The target was the sulfur carrier subunit of molybdopterin synthase from a Gammaproteobacteria bacterium, a small protein that supplies sulfur for making the molybdenum cofactor.

Target sequence: MIKVRYIGMLSTNLEQDEEEVEWNEALSDVAALIDTICEGRAEVWSQSLHQKNLLISVNNSMVKANQLLSDGDEVMLLPPMSGG

The site combined an acidic strand, E18 to V21, with nearby M1, E15, Q16 and E22, the loop from E39 to A42, and helical residues T36, I37 and W45. The binder was a 122-residue nanobody, numbered sequentially here rather than by an antibody scheme.

Starting design: QVQLQESGGGLVQAGGSLRLSCAASGSISSSDYMGWYRQAPGKEREFVATINGYGVLNYADSVKGRFTISRDNAKNTVYLQMNSLKPEDTAVYYCAVRSPSRPRTEEGVLYWGQGTQVTVSS

All structures were computed, and every statement about binding rests on a prediction rather than a measurement.

At the start, the binder's CDR2 lay along the acidic strand, and its framework residue K64 formed a salt bridge with target E18. CDR1 touched target R41, while CDR3 reached E15, E18 and G40 to A42. Each variant carried one substitution in the binder and was compared with the template, the best design up to that point.

## Variant 1: L57T

L57T, in CDR2, reduced predicted binding. Leucine had packed against target M1, E20 and V21 while its backbone hydrogen-bonded to that of E20. With threonine, the complex could not be modelled confidently. The shorter, more polar side chain probably fitted this patch less well, and the template kept leucine.

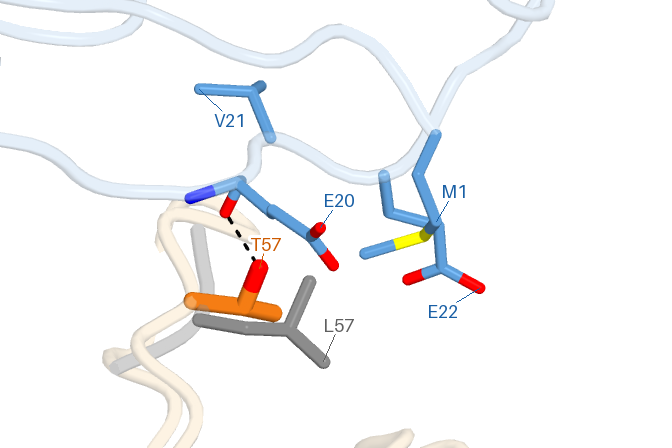
L57T is shown beside target M1, E20, V21 and E22, with the old side chain gray, the new one orange and target residues blue. Throughout, dashed lines are the polar contacts of just the one model drawn; a bond that most other predictions lack is treated as absent in the text.

## Variant 2: Y54T

Predicted binding fell with Y54T, also in CDR2. The tyrosine had rested against target E39, and the variant had no reliable pose. An aromatic ring offers a broad face to the carbons of a glutamate side chain, which threonine was probably too small to replace. Tyrosine stayed.

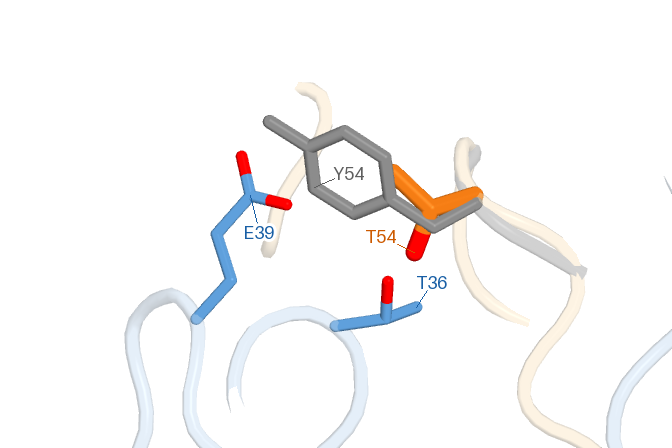
Y54T is shown with target T36 and E39.

## Variant 3: S99D

S99D, in CDR3, improved predicted binding and became the template. Neither serine nor aspartate touched the target steadily. Elsewhere, binder R104 gained packing against target Q16, while V56 lost its packing on E19, S101 its hydrogen bond to the A42 backbone, and R102 its packing on E15. These shifts did not readily explain the gain, though aspartate may have influenced the loop's shape.

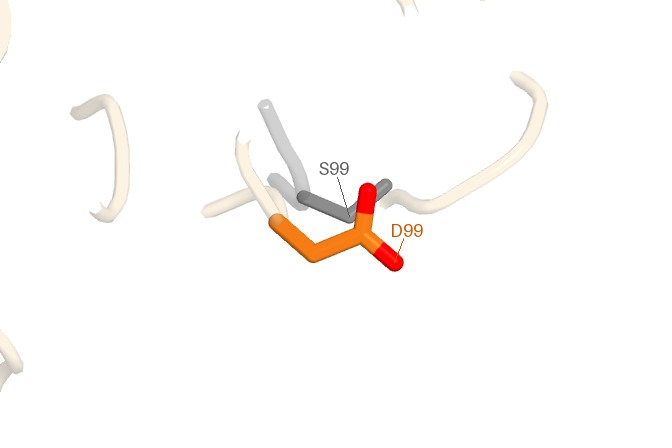
S99D is shown with no target residue near enough to draw.

## Variant 4: R102M

With R102M, in CDR3, predicted binding was greatly reduced. Arginine only grazed target E15 in this template, yet methionine left the pose uncertain. Opposite charges attract even without close packing, so removing a positive charge beside this acidic surface may have been the cost. The substitution was dropped.

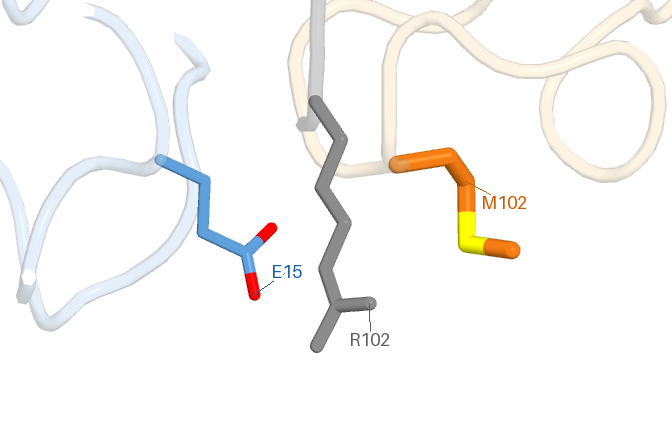
R102M, overlaid on the template's pose, is shown with target E15.

## Variant 5: Y33A

Y33A, in CDR1, brought a large improvement in predicted binding and was carried forward. Tyrosine had hydrogen-bonded to target R41, whereas alanine made no steady contact. Binder S101 now packed against R41, and R104 exchanged its packing on Q16 for a hydrogen bond to it. R104 also lost its bond to the E18 backbone, and L57 its packing on V21.

Removing the ring may have let CDR3 settle better around R41. A residue that makes a hydrogen bond is not necessarily helping the interface as a whole.

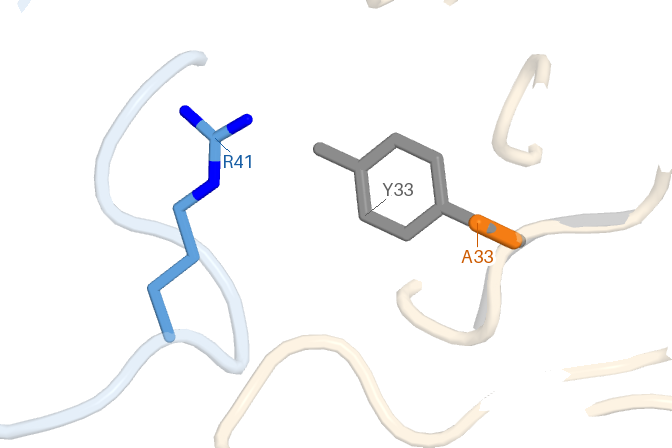
Y33A is shown with target R41.

## Variant 6: E106L

Predicted binding improved with E106L, in CDR3, which gave the next template. Neither side chain made steady contact with the target. However, binder V56 and N58 gained packing on target E19, and the P100 backbone gained a hydrogen bond to R41, while N58 and R104 lost their hydrogen bonds to Q16. The effect was presumably indirect, through loop shape or less repulsion from the acidic site.

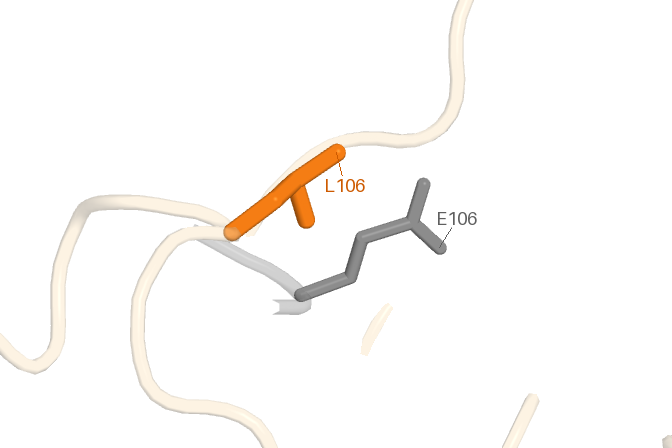
E106L is shown with no target residue within drawing range.

## Variant 7: S101F

S101F, in CDR3, sharply reduced predicted binding. In the template, the serine hydrogen-bonded to the backbone of target A42, and its own backbone bonded to W45. The variant could not be placed with confidence. Phenylalanine lacks a hydroxyl and was probably too bulky so near the target's main chain. Serine was retained.

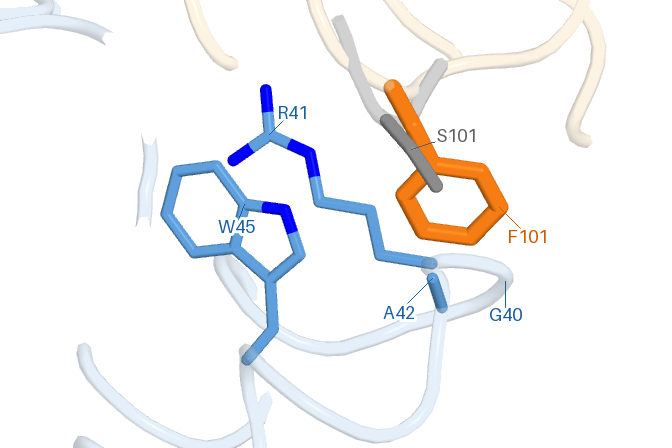
S101F, laid onto the template's pose, is shown with target G40, R41, A42 and W45.

## Variant 8: P100Q

A large reduction in predicted binding followed P100Q, in CDR3. Proline had packed on target R41 and hydrogen-bonded to it through the backbone, but glutamine only brushed E39 to A42. Binder S101 lost its bonds to A42 and W45, and L57 its packing on E22. New hydrogen bonds, from N58 to Q16 and between the S101 and G40 backbones, evidently did not compensate. Proline's rigid ring may have held the loop in position, and the template kept it.

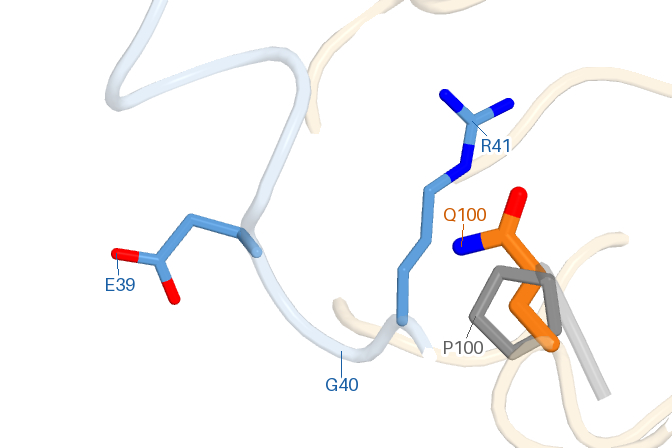
P100Q is shown with target E39, G40 and R41.

## Variant 9: P100K

P100K greatly reduced predicted binding and was set aside. No dependable pose emerged to replace proline's packing and backbone bond with target R41. Lysine might also be repelled by that arginine, but neutral glutamine had fared badly too, so loss of the proline ring was the simpler explanation.

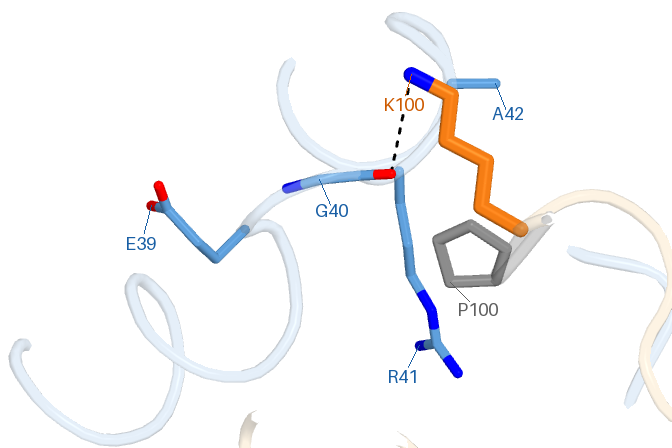
P100K is shown with target E39, G40, R41 and A42.

## Variant 10: G55T

Predicted binding dropped steeply with G55T, in CDR2. Glycine had formed a backbone-to-backbone hydrogen bond with target E22, while the variant's placement was uncertain. Glycine permits backbone angles and close approaches that are difficult for other residues, and this position may have needed that freedom. The template was unchanged.

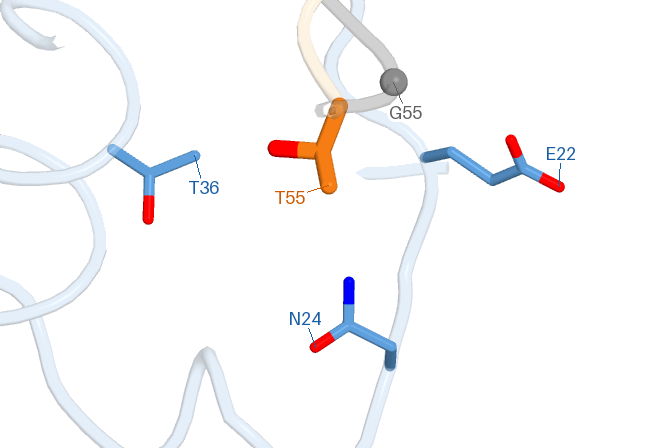
G55T is shown with target E22, N24 and T36.

## Variant 11: N58R

N58R, in CDR2, left predicted binding much reduced and was not kept. Asparagine had both packed against target E19 and hydrogen-bonded to it. Although arginine might seem a natural partner for glutamate, it yielded no trustworthy pose. Its length may have outweighed any benefit from its charge.

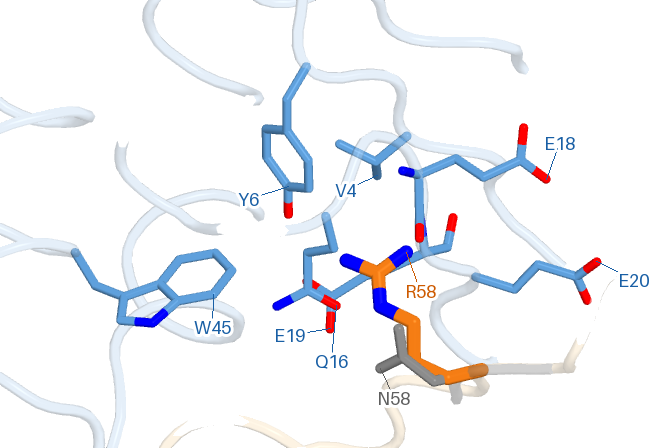
N58R, placed on the template's pose, is shown with target V4, Y6, Q16, E18, E19, E20 and W45.

## Variant 12: G55P

G55P caused a large fall in predicted binding. Proline kept the backbone hydrogen bond with target E22 and added packing against it, and binder Y54 gained packing on T36. However, L57 lost its packing on E22, and K64 its packing on E18. As with threonine, restricting the backbone may have disturbed how CDR2 lay along the strand, despite the added local contact. Glycine remained.

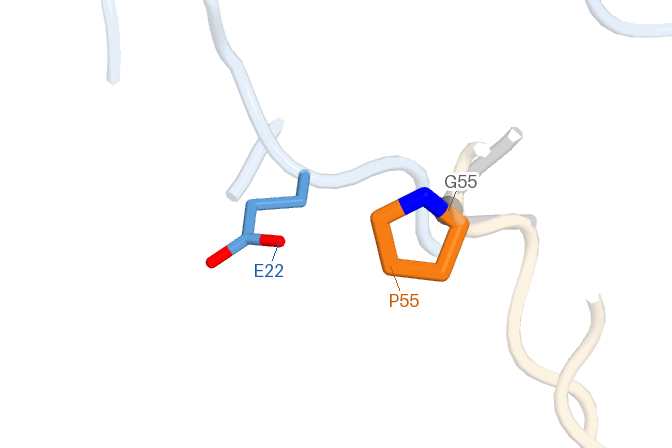
G55P is shown with target E22.

## Variant 13: P103N

With P103N, in CDR3, predicted binding declined greatly. Proline had packed against target Q16, whereas asparagine made only glancing contact with Q16, E19 and R41. The amide found no steady hydrogen bond, and the loop probably lost some rigidity along with the packing. The template kept proline.

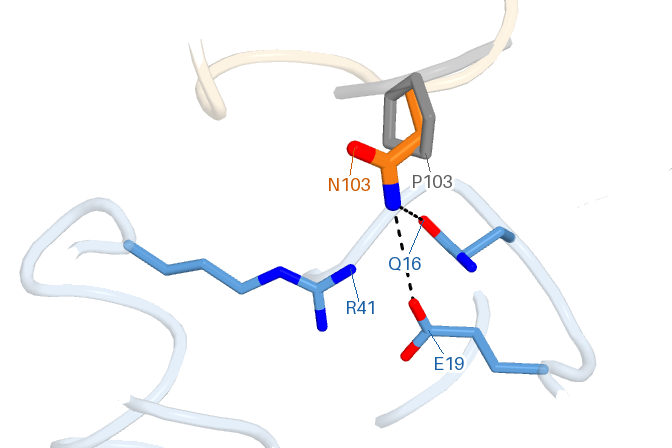
P103N is shown with target Q16, E19 and R41.

## Variant 14: S101Y

Predicted binding was far lower with S101Y, which was discarded. Serine's bonds to target A42 and W45 gave way to an unreliable model. Tyrosine does have a hydroxyl, but at the far end of a large ring, probably too distant to take over serine's role.

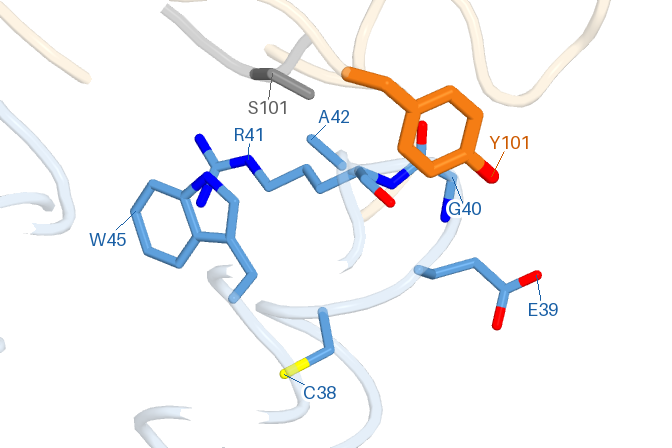
S101Y, overlaid on the template's pose, is shown with target C38, E39, G40, R41, A42 and W45.

## Variant 15: S101R

S101R greatly reduced predicted binding, so serine stayed. Arginine can donate hydrogen bonds, yet no confident arrangement replaced the serine's contacts with target A42 and W45. Nonpolar, polar and charged replacements had now fared alike, which pointed to their shared bulk as the likely problem.

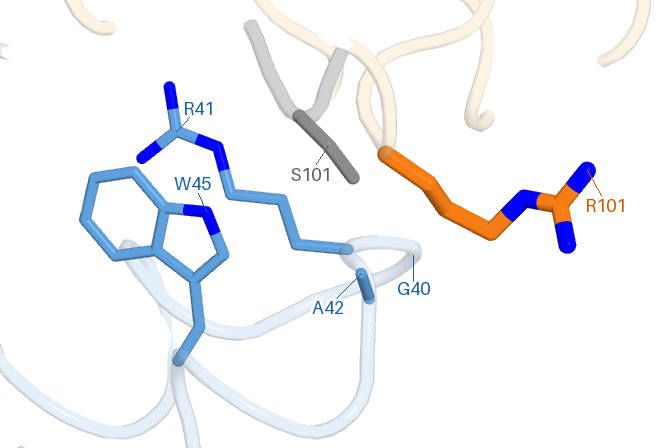
S101R, laid onto the template's pose, is shown with target G40, R41, A42 and W45.

## Variant 16: N58D

N58D reduced predicted binding by a wide margin and was not adopted. Aspartate resembles asparagine in size, but lacks the amide donor suited to target E19 and brings a negative charge toward it. The pose became uncertain. Together with N58R, this suggested that the position needed a compact hydrogen-bond donor.

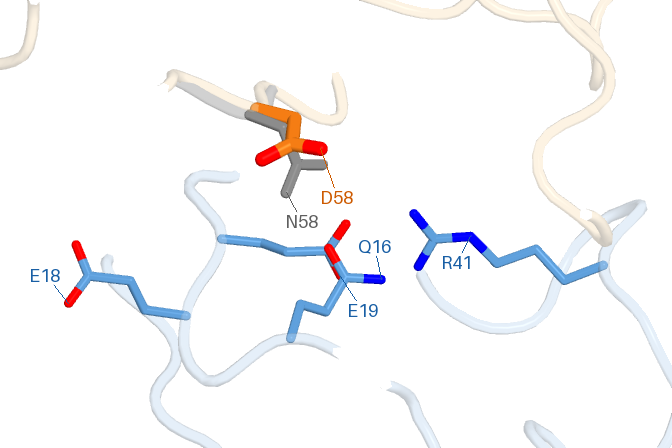
N58D, placed on the template's pose, is shown with target Q16, E18, E19 and R41.

## Variant 17: L57M

A steep reduction in predicted binding came with L57M. In this template, leucine packed on target M1, E20, V21 and E22 and shared a backbone hydrogen bond with E20. Methionine kept only the packing on E22. Binder V56, K64 and R104 also lost their packing on E19, E18 and Q16, respectively. Given the threonine result, leucine's particular size and branching probably mattered beyond hydrophobicity alone, and it was retained.

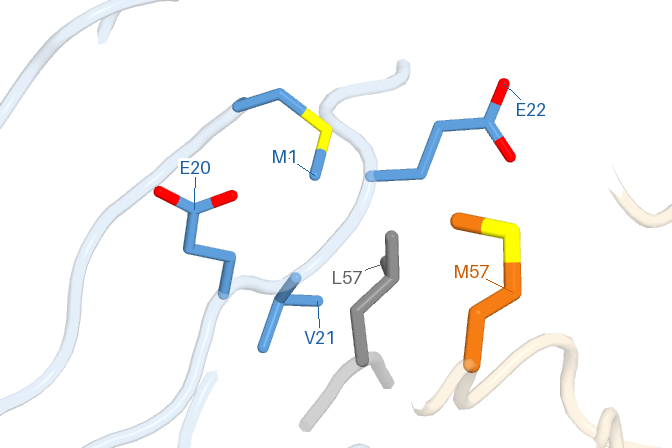
L57M is shown with target M1, E20, V21 and E22.

## What the predictions favored

The best design was variant 6, which combined Y33A, S99D and E106L. Its predicted binding was greatly improved over the start, and its interface was modelled with confidence.

Final design: QVQLQESGGGLVQAGGSLRLSCAASGSISSSDAMGWYRQAPGKEREFVATINGYGVLNYADSVKGRFTISRDNAKNTVYLQMNSLKPEDTAVYYCAVRDPSRPRTLEGVLYWGQGTQVTVSS

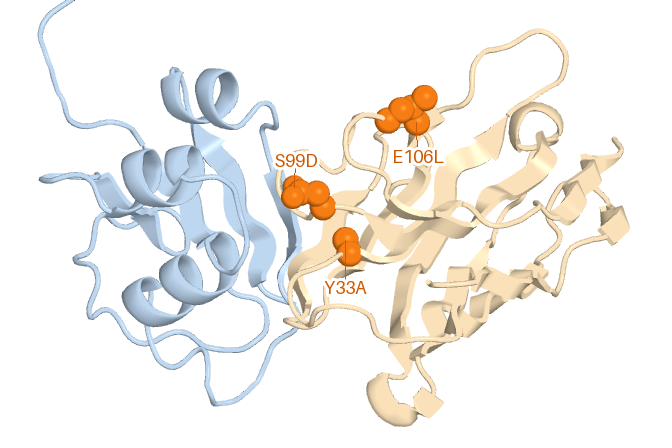
The whole final complex is shown with the target pale blue, the binder pale orange and side chains that differ from the start as orange spheres.

Along the target's acidic strand, the predictions favored a CDR2 with glycine at 55 and leucine at 57, pairing through the backbone with E22 and E20. They also favored tyrosine at 54 against E39 and a compact, neutral amide at 58 against E19. Binder V56 packed on E19 and K64 formed a salt bridge with E18, though neither was varied.

In CDR3, they favored prolines at 100 and 103 against target R41 and Q16, a small hydroxyl side chain at 101 beside A42 and W45, and arginine at 102, which formed a salt bridge with E15 in the final model. Binder R104, also unvaried, packed on Q16.

The predicted gains came from residues that ended up without steady target contact: alanine at 33, aspartate at 99 and leucine at 106. The predictions argued against bulk at 101, a long or negative side chain at 58, loss of the positive charge at 102, and replacing the glycine, leucine or prolines that appeared to set the shape of the interface.